The target is the arsenical resistance operon repressor: MADQLTPTTVFKCLADDNRVRMMLLIAREGELCVCELTCALNESQPKVSRHLAQLRTCGLLSDRRQGQWVYYRLHPDLPGWVHQVLTVVLESNGHWLSPDAKRLEEMGDRPERAAACCPVR

The starting antibody Fv, with its heavy (HC) and light (LC) chains each numbered sequentially, is: VH: EVQLVESGGGLVQPGGSLRLSCAASGFSISLGPMNWVRQAPGKGLEWVSWISAFSRRIYYADSVKGRFTISRDNAKNSLSLQMNSLRDEDTAVYYCARNSIVLPGVLLDVWGQGTTVTVSS VL: DIQMTQSPSSVSASVGDRVTITCRASQGISSYLAWYQQKPGKAPKFLIYAASRLASGVPSRFSGSGSGTDFTLTISSLQPEDFATYYCLQGKDFRYTFGGGTKVEIK

Structure prediction before any mutation:
């Protein structure tokens, strides 16, 4: 699936501010769940969930379940050139991502407080 | 080039404390997660701890949980491991290791040379 | 935690031999598996990522295969510099687990 990614498919899937920010944050953190991304991007949960579904469908992300939590990470079969693109973007655009990264950092979340990441109000 | 250098190892009595440091050069540790891995004399590799780019998520091996604290200072490009309540079985070479975001599915691509901790009465 | 069972624990082989090392995960880990080579007194050296992809500078005689729970590292024609201990590592859930290691020795 990921081994058949074309540049056009990848760039089309990444042609959105939120999807790029989400990909970069996930790459930096290793994996993130919906509520962490919702906080980082300061966006609604339905909007973030829709973008995650698009990224998974195009083969850029995979997910895993741990109890009631769904975590997203870069697809393990991503071509090396895709990782290199993400790395170059991260290195060159730190200030652009900085507000999102700071909001994520300031959540203060811990493993034993993970239930707070996905509360439904 | 890309390099990790551990320091702070030494001889310590059971119940004592020690703080390990890892200095990175040639890359910014703020770009991704960092790890500690140890190897007891004549034994295999044992993962110890993982910390995300901005310390938002931290994991420990069960054998060290509650006694060891991983931390990082991205401004100083350094990783630390505070080890308390040391036991004989904590005797090992301790390695600092980087997660790569350049290569898909890569776990630990750059390692330091290690620092030796000996816990002995 | 995910347990990694690595076998054999050691193998005696001659230069030119084909060597096969296996790792089995206690649950599915997709392709979140890496292989490392370690020589005495040295840090591990990164060989294989994503179960099957060679790290930069690794000779083509090394190959990896598998997905899910069963994984294999193969050295197609053993060279003198390949005598070392080999470890697999799983990273599915960020509480990483190494296999027990396989020591490849001169026969």
């Amino acid at each position: 699936m990921a081994d058949q990614l074309t540049p056009t498919t990848v760039f089309k899937c990444l042609a959105d501010d939120n999807r790029v920010r989400m990909m970069l944050l996930i790459a930096r953190e290793g994996e993130l769940c919906v509520c962490e991304l919702t906080c980082a991007l300061n966006e609604s949960q339905p909007k973030v969930s829709r973008h995650l579904a698009q990224l998974r469908t195009c083969g850029l992300l995979s997910d895993r379940r741990q109890g009631q939590w769904v975590y997203y990470r870069l697809h393990p079969d991503l071509p090396g050139w895709v990782h290199q693109v993400l790395t170059v973007v991260l290195e060159s655009n730190g200030h652009w991502l900085s507000p999102d990264a700071k909001r994520l950092e300031e959540m203060g979340d811990r493993p034993e407080r993970a239930a707070a990441c996905c509360p439904v109000r | 080039e890309v390099q990790l250098v551990e320091s702070g190892g030494g001889l310590v009595q059971p119940g004592g404390s020690l703080r390990l440091s890892c200095a990175a050069s040639g890359f910014s540790i703020s770009l991704g997660p960092m790890n500690w891995v140890r190897q007891a004399p004549g034994k295999g590799l044992e993962w110890v701890s993982w910390i995300s780019a901005f310390s938002r998520r931290i994991y420990y091996a069960d054998s060290v949980k509650g006694r060891f604290t991983i931390s990082r200072d991205n401004a100083k490009n350094s990783l630390s491991l505070q080890m308390n309540s040391l036991r004989d079985e904590d005797t090992a070479v301790y390695y600092c290791a980087r997660n790569s975001i350049v290569l898909p599915g890569v776990l630990l691509d750059v390692w330091g040379q290690g620092t030796t901790v000996t816990v002995s009465s | 935690d995910i347990q990694m069972t690595q076998s054999p624990s050691s193998v005696s082989a001659s230069v030119g031999d084909r060597v096969t090392i296996t790792c089995r995960a206690s649950q599915g880990i997709s392709s979140y598996l890496a292989w490392y080579q370690q020589k005495p007194g040295k840090a591990p050296k990164f060989l294989i990522y994503a179960a099957s992809r060679l790290a930069s500078g690794v000779p083509s005689r090394f190959s990896g295969s598998g997905s899910g729970t069963d994984f294999t590292l193969t050295i197609s024609s053993l060279q003198p510099e390949d005598f070392a201990t080999y470890y697999c590592l799983q990273g599915k859930d960020f509480r990483y687990t190494f296999g027990g290691g396989t020591k490849v020795e001169i026969k």

All structures here are computational predictions, and every effect is calculated at the binding interface rather than measured.

## Round 1: HC Ser52Arg

What happens when HC Ser52Arg puts a long, positive side chain into CDR-H2?

Result: Predicted affinity is about the same, so the starting design remains the baseline. Serine hydrogen-bonds to target Glu29, whereas arginine forms salt bridges with target Glu29 and Glu36. Meanwhile, HC Arg56 loses its own bridge to Glu36 and some packing, so gains and losses may cancel.

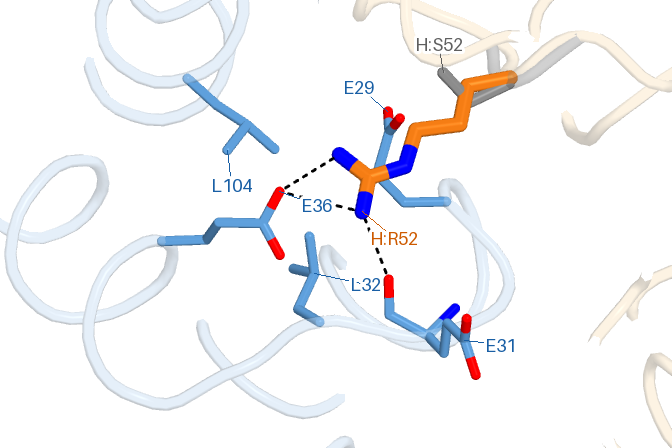
HC Ser52Arg near target Glu29, Glu31 and Glu36, with the old side chain gray, the new one orange and target residues blue. Each close-up shows one of several predicted models, with close polar atoms joined by dashes; a bond that most other predictions lack is treated as absent in the text.

## Round 2: HC Phe54Asp

How does the same loop respond when HC Phe54Asp trades a ring for an acid?

Result: The predicted effect is neutral. Phenylalanine rests against target Arg28 and Glu105. Aspartate keeps the Glu105 contact but sits beside the like charge of target Glu29, which loses its hydrogen bond to HC Ser52. The ring appears dispensable.

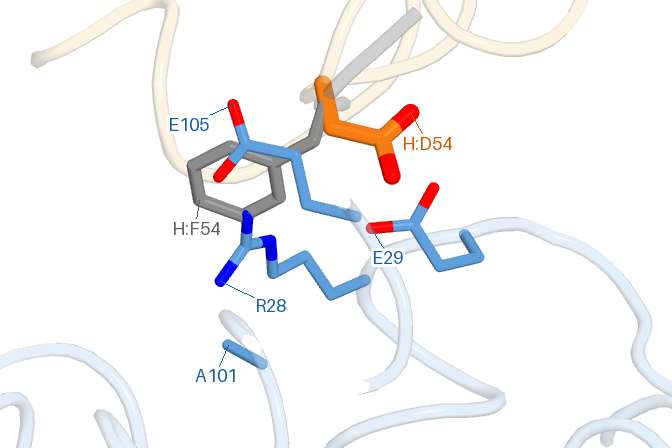
HC Phe54Asp among target Arg28, Glu29 and Glu105.

## Round 3: HC Ala53Asn and LC Tyr32Asp

What if both chains become more polar, through HC Ala53Asn in CDR-H2 and LC Tyr32Asp in CDR-L1?

Result: The pair ranks lower than the baseline. The alanine lies against target Arg28, while the tyrosine hydrogen-bonds to target Ser62 and Arg73 and packs against Arg73 and Pro76. A short aspartate seems unlikely to do all that, but the variant cannot be placed reliably on the target, and either mutation could be responsible.

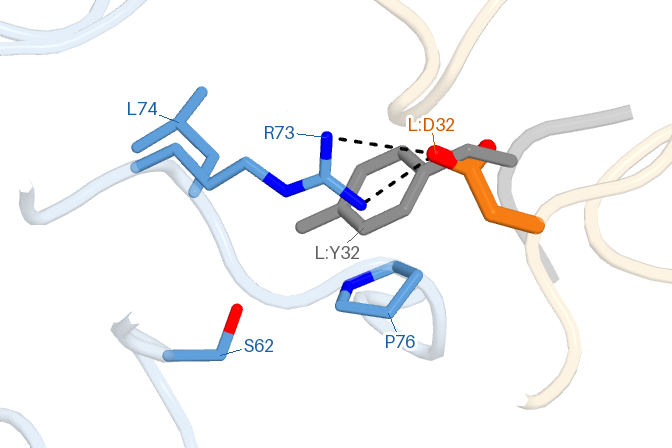
LC Tyr32Asp with target Ser62, Arg73 and Pro76.

## Round 4: HC Pro104His and LC Tyr32Asp

And if LC Tyr32Asp comes with HC Pro104His, in CDR-H3?

Result: This variant is less likely to bind, by the model. The baseline's proline nestles against target Pro76, Leu78 and His83; the variant's position is too uncertain to read new contacts. Both pairs containing LC Tyr32Asp rank lower, which casts suspicion on it without isolating it.

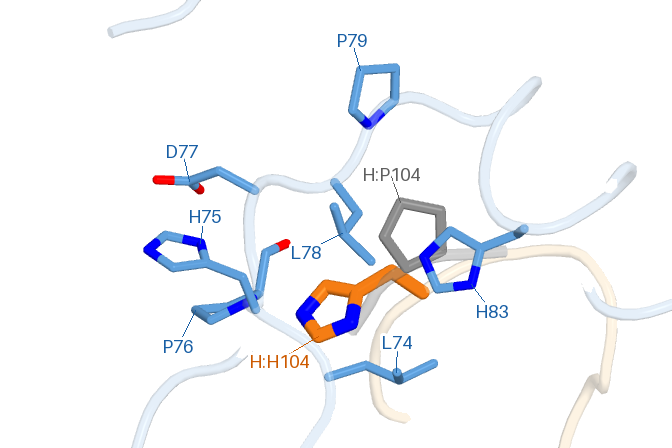
HC Pro104His with target Pro76, Leu78 and His83.

## Round 5: HC Phe54Asn and HC Leu103Arg

What comes of replacing two hydrophobic residues through HC Phe54Asn and HC Leu103Arg?

Result: Computed binding holds steady. HC residue 54 leaves target Arg28 and Glu105 for Glu29, which now hydrogen-bonds to the backbones of HC Ala53 and Asn54. HC Arg56 loses its packing against target Leu104. In CDR-H3, residue 103 only grazes the target as leucine or arginine, which may explain why a charge is tolerated.

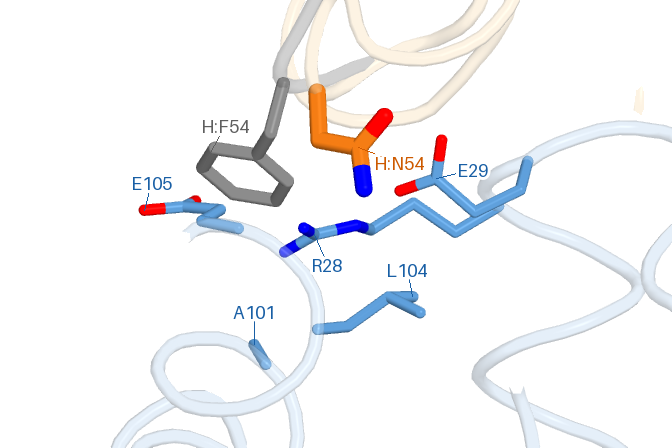
HC Phe54Asn beside target Arg28, Glu29 and Glu105.

## Round 6: LC Phe94Leu

Does it matter if LC Phe94Leu puts a smaller hydrophobic residue in CDR-L3?

Result: The variant ranks about level with the baseline. Phenylalanine touches target Gly30, Glu31 and Arg73, while leucine reaches only Glu31. New hydrogen bonds elsewhere may compensate, linking HC Arg56 to the backbone of target Asp109 and the HC Ile101 backbone to target Thr87.

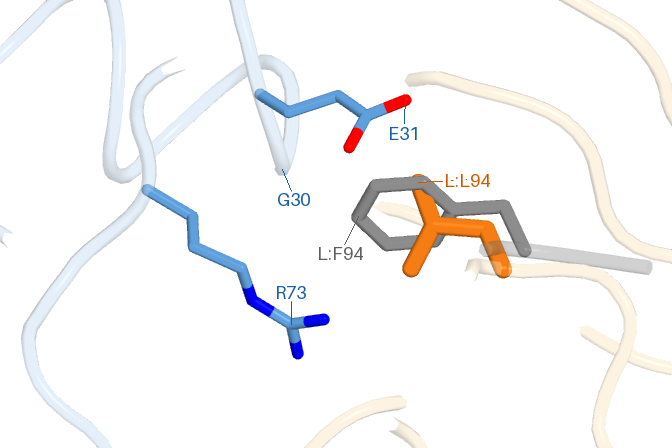
LC Phe94Leu with target Gly30, Glu31 and Arg73.

## Round 7: HC Val106Gln

What does HC Val106Gln do by placing a polar amide in CDR-H3?

Result: Predicted affinity is higher, and this variant becomes the baseline. Neither side chain makes lasting contact with the target. Hydrogen bonds appear elsewhere, from the HC Ser30 and Ile101 backbones to target Arg28 and Thr87 respectively, and from HC Arg56 to the target Asp109 backbone. The effect may be indirect, but the latter bonds also appear in the neutral round 6, so the contacts do not fully explain it.

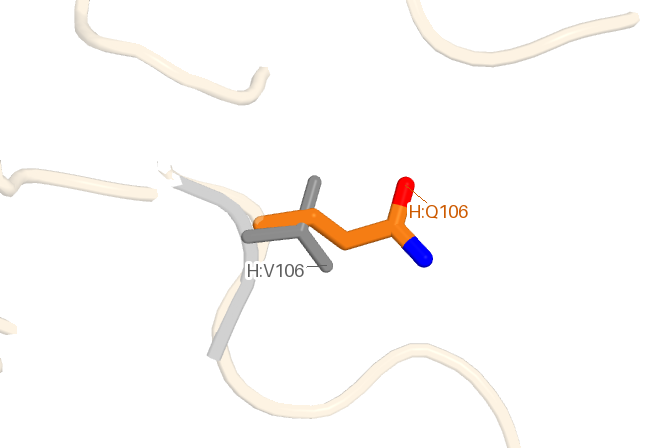
HC Val106Gln, with no target residue near enough to draw.

## Round 8: HC Arg57Lys

How does HC Arg57Lys, exchanging one positive residue for another in CDR-H2, compare?

Result: Computed binding goes down. Lysine keeps the salt bridge to target Glu36 and the hydrogen bond to the Glu31 backbone, but loses arginine's packing against target Tyr71 and Arg110. HC Arg56 also lets go of target Asp109. Charge alone apparently does not capture what this position contributes.

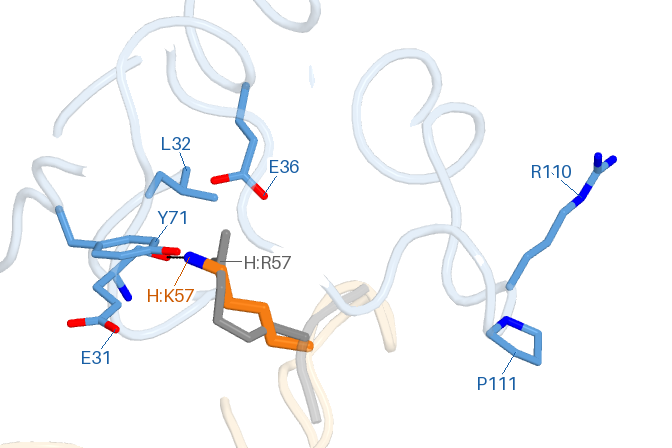
HC Arg57Lys among target Glu31, Glu36, Tyr71 and Arg110.

## Round 9: LC Arg53Phe

What follows when LC Arg53Phe replaces a charge with a ring in CDR-L2?

Result: There is little change in predicted affinity. Arginine hydrogen-bonds to the backbones of target Asp77 and Leu78, while phenylalanine finds no consistent partner. HC Arg57 also loses its packing against target Arg110. These contacts seem to add little net benefit, perhaps because water can satisfy the same groups.

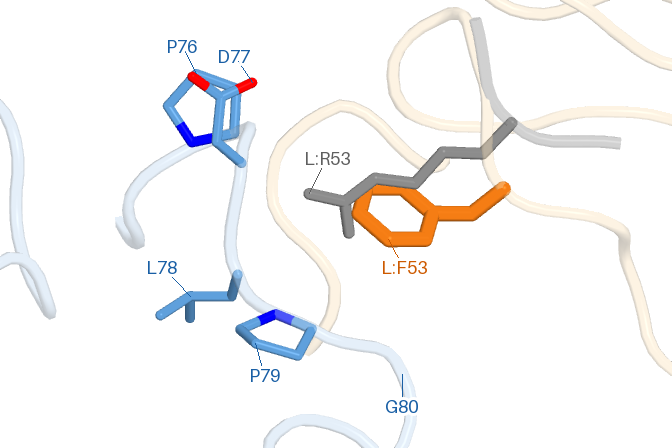
LC Arg53Phe near target Asp77 and Leu78.

## Round 10: HC Tyr59Trp

What about a larger ring in CDR-H2, with HC Tyr59Trp?

Result: By the model, the variant is about as likely to bind as the baseline. Tyrosine hydrogen-bonds to target Glu31 and Arg64. Tryptophan lacks the hydroxyl and makes no stable contact, suggesting that these bonds are also expendable.

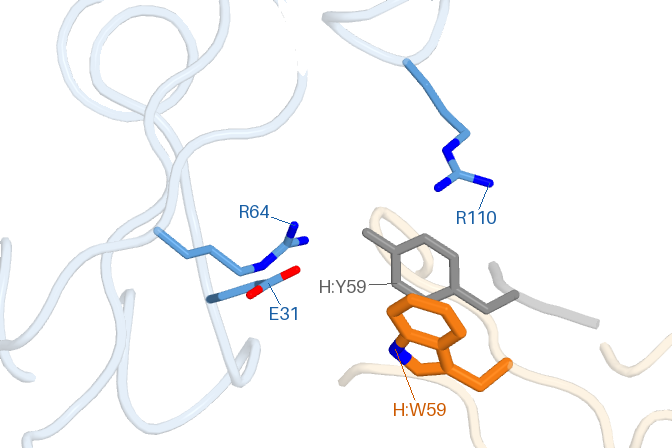
HC Tyr59Trp with target Glu31, Arg64 and Arg110.

## Round 11: LC Arg53Ser and LC Lys92Tyr

What is the effect of removing two positive charges through LC Arg53Ser and LC Lys92Tyr?

Result: The ranking hardly moves, and neither mutation is kept. Serine gives up arginine's bonds to target Asp77 and Leu78, though LC Ser30 now bonds to Asp77. In CDR-L3, the tyrosine keeps lysine's backbone hydrogen bond to target Arg73 and adds packing against Pro76, while LC Tyr32 stops packing against target Arg73. The exchanges appear to balance.

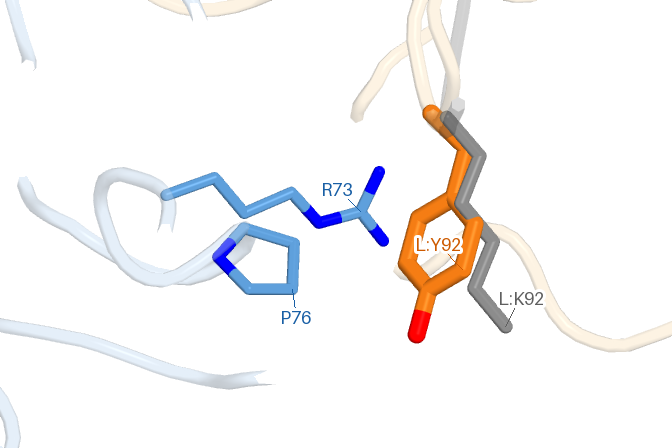
LC Lys92Tyr near target Arg73 and Pro76, with the old binder superimposed on the new pose.

## Round 12: HC Arg57Asn and LC Lys92Tyr

How does LC Lys92Tyr fare alongside HC Arg57Asn?

Result: The predicted effect is positive, and both mutations join the baseline. Asparagine gives up arginine's contacts with target Glu31, Glu36 and Tyr71 but, unlike lysine in round 8, still lies against Arg110. The tyrosine keeps its backbone bond to target Arg73 and this time rests against Arg64. The HC Leu103 backbone gains a hydrogen bond to target His83, while other bonds disappear. Neither mutation can take sole credit, but a salt bridge from HC residue 57 seems unnecessary.

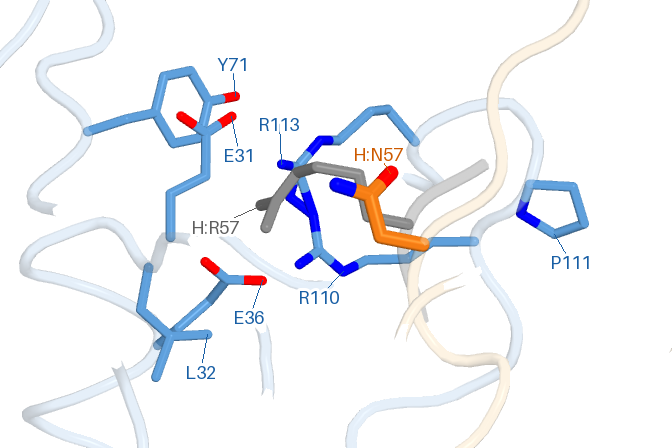
HC Arg57Asn among target Glu36, Tyr71, Arg110 and Arg113.

## Round 13: HC Ser52Arg and HC Arg56Glu

What if HC Ser52Arg and HC Arg56Glu rearrange the charges along CDR-H2?

Result: Computed binding is essentially unchanged. In the baseline, HC Arg56 forms a salt bridge with target Glu36 and bonds to the Leu104 and Gly108 backbones, but sits near the positive target Arg110. Glutamate merely brushes Gly108, while HC Arg52 replaces serine's hydrogen bond with salt bridges to target Glu29 and Glu36. As in round 1, either position seems able to supply a partner for Glu36.

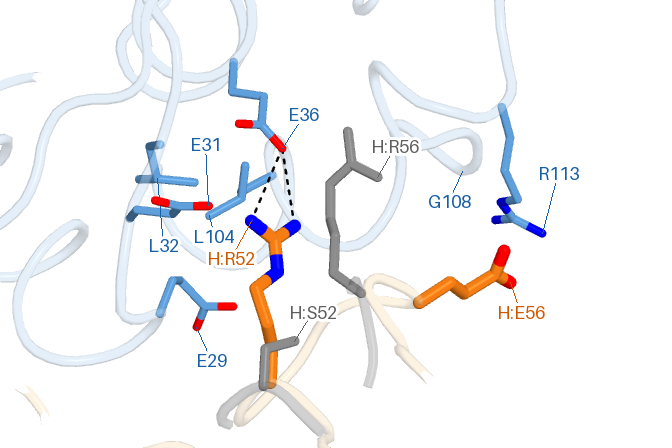
HC Ser52Arg and HC Arg56Glu with target Glu29, Glu36 and Gly108.

## Round 14: HC Phe54Ser

What does HC Phe54Ser do by swapping the ring for a small hydroxyl side chain?

Result: Predicted affinity is much higher, and the mutation enters the baseline. Serine loses the ring's contact with target Arg28, stays against Glu105, and hydrogen-bonds to Glu29 through both backbone and side chain. HC Asn57 gains a bond to target Arg113, and LC Tyr92 packs against target Arg73.

A small, neutral donor plausibly suits this acidic spot: aspartate brings a like charge, and asparagine bonds only through its backbone. Those variants come from an earlier baseline, however, so the comparison is imperfect.

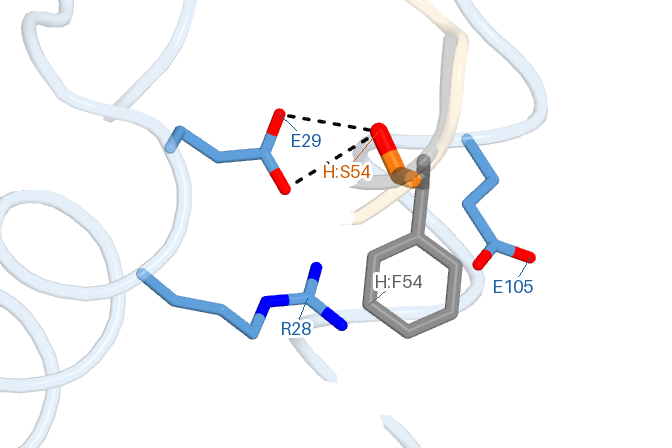
HC Phe54Ser with target Arg28, Glu29 and Glu105.

## Round 15: HC Gly105Phe

What happens when HC Gly105Phe adds an aromatic side chain to CDR-H3?

Result: Computed binding goes down sharply. Glycine only skims target Pro76, whereas phenylalanine packs against target Gly30 and Leu74. However, HC Pro104 comes away from target Pro76 and Leu78, and LC Ser31 also loses Pro76. The added bulk, or the loss of glycine's flexibility, probably disturbs the fit around this patch.

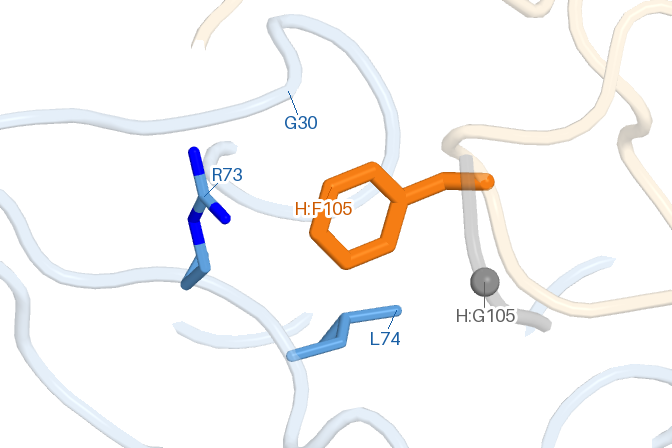
HC Gly105Phe near target Gly30, Arg73 and Leu74, with the old binder superimposed on the new pose.

## Round 16: HC Val102Asn and LC Phe94Thr

How do polar residues fare in both CDR3 loops, with HC Val102Asn and LC Phe94Thr?

Result: The pair ranks far lower and is not kept. Valine packs against target Gln84, and phenylalanine against target Gly30 and Glu31; their replacements make only glancing contact. Hydrogen bonds from HC Asn57 to target Arg113 and from LC Tyr32 to target Arg73 also vanish. Lost nonpolar packing may loosen the wider interface, though each mutation's share is unknown.

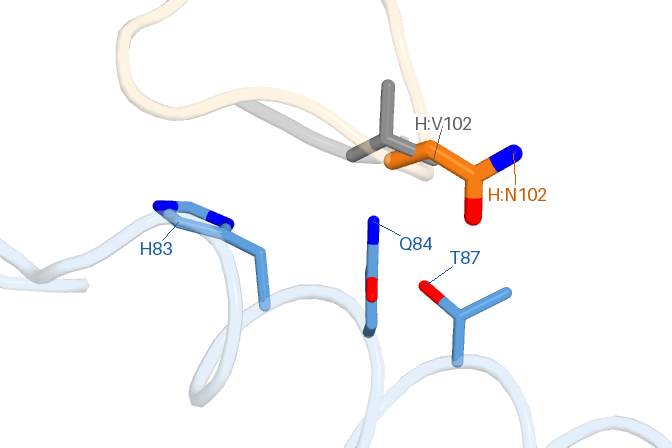
HC Val102Asn beside target His83, Gln84 and Thr87.

## What the predictions favor

The best design, from round 14, ranks far higher than the start and has a confidently predicted interface. It carries HC Phe54Ser, HC Arg57Asn, HC Val106Gln and LC Lys92Tyr.

Its sequence is: VH: EVQLVESGGGLVQPGGSLRLSCAASGFSISLGPMNWVRQAPGKGLEWVSWISASSRNIYYADSVKGRFTISRDNAKNSLSLQMNSLRDEDTAVYYCARNSIVLPGQLLDVWGQGTTVTVSS VL: DIQMTQSPSSVSASVGDRVTITCRASQGISSYLAWYQQKPGKAPKFLIYAASRLASGVPSRFSGSGSGTDFTLTISSLQPEDFATYYCLQGYDFRYTFGGGTKVEIK

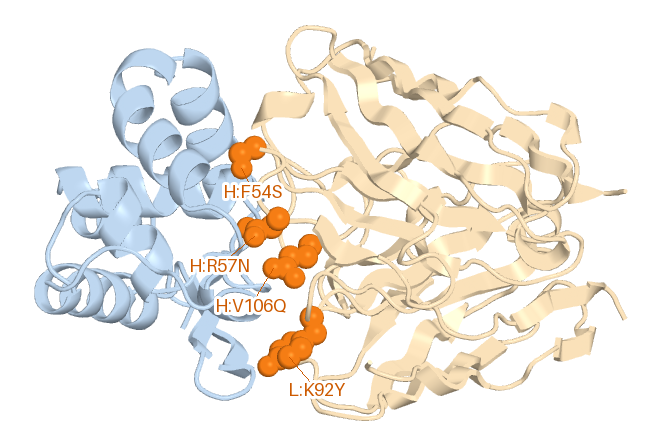
The final complex, with the target pale blue, the binder pale orange and side chains that differ from the start as orange spheres.

Around target Glu29 and Glu36, the predictions favor a small, neutral hydrogen-bond donor at HC 54, with an arginine at HC 56 or 52 to meet Glu36. They favor asparagine at HC 57 together with tyrosine at LC 92, both uncharged and facing target arginines. Glutamine at HC 106 is preferred to valine despite making no steady contact.

Along target Arg73 to Thr87, they favor keeping the ring and hydroxyl of LC Tyr32, the compact HC Pro104 and Gly105, and the nonpolar HC Val102. Near target Glu31, LC 94 accepts phenylalanine or leucine, while LC 53 and HC 59 tolerate losing their hydrogen bonds.

The predictions argue against bulk at HC 105 and lysine at HC 57. On the evidence of paired mutations only, they also disfavor aspartate at LC 32 and small polar residues at HC 102 and LC 94 together.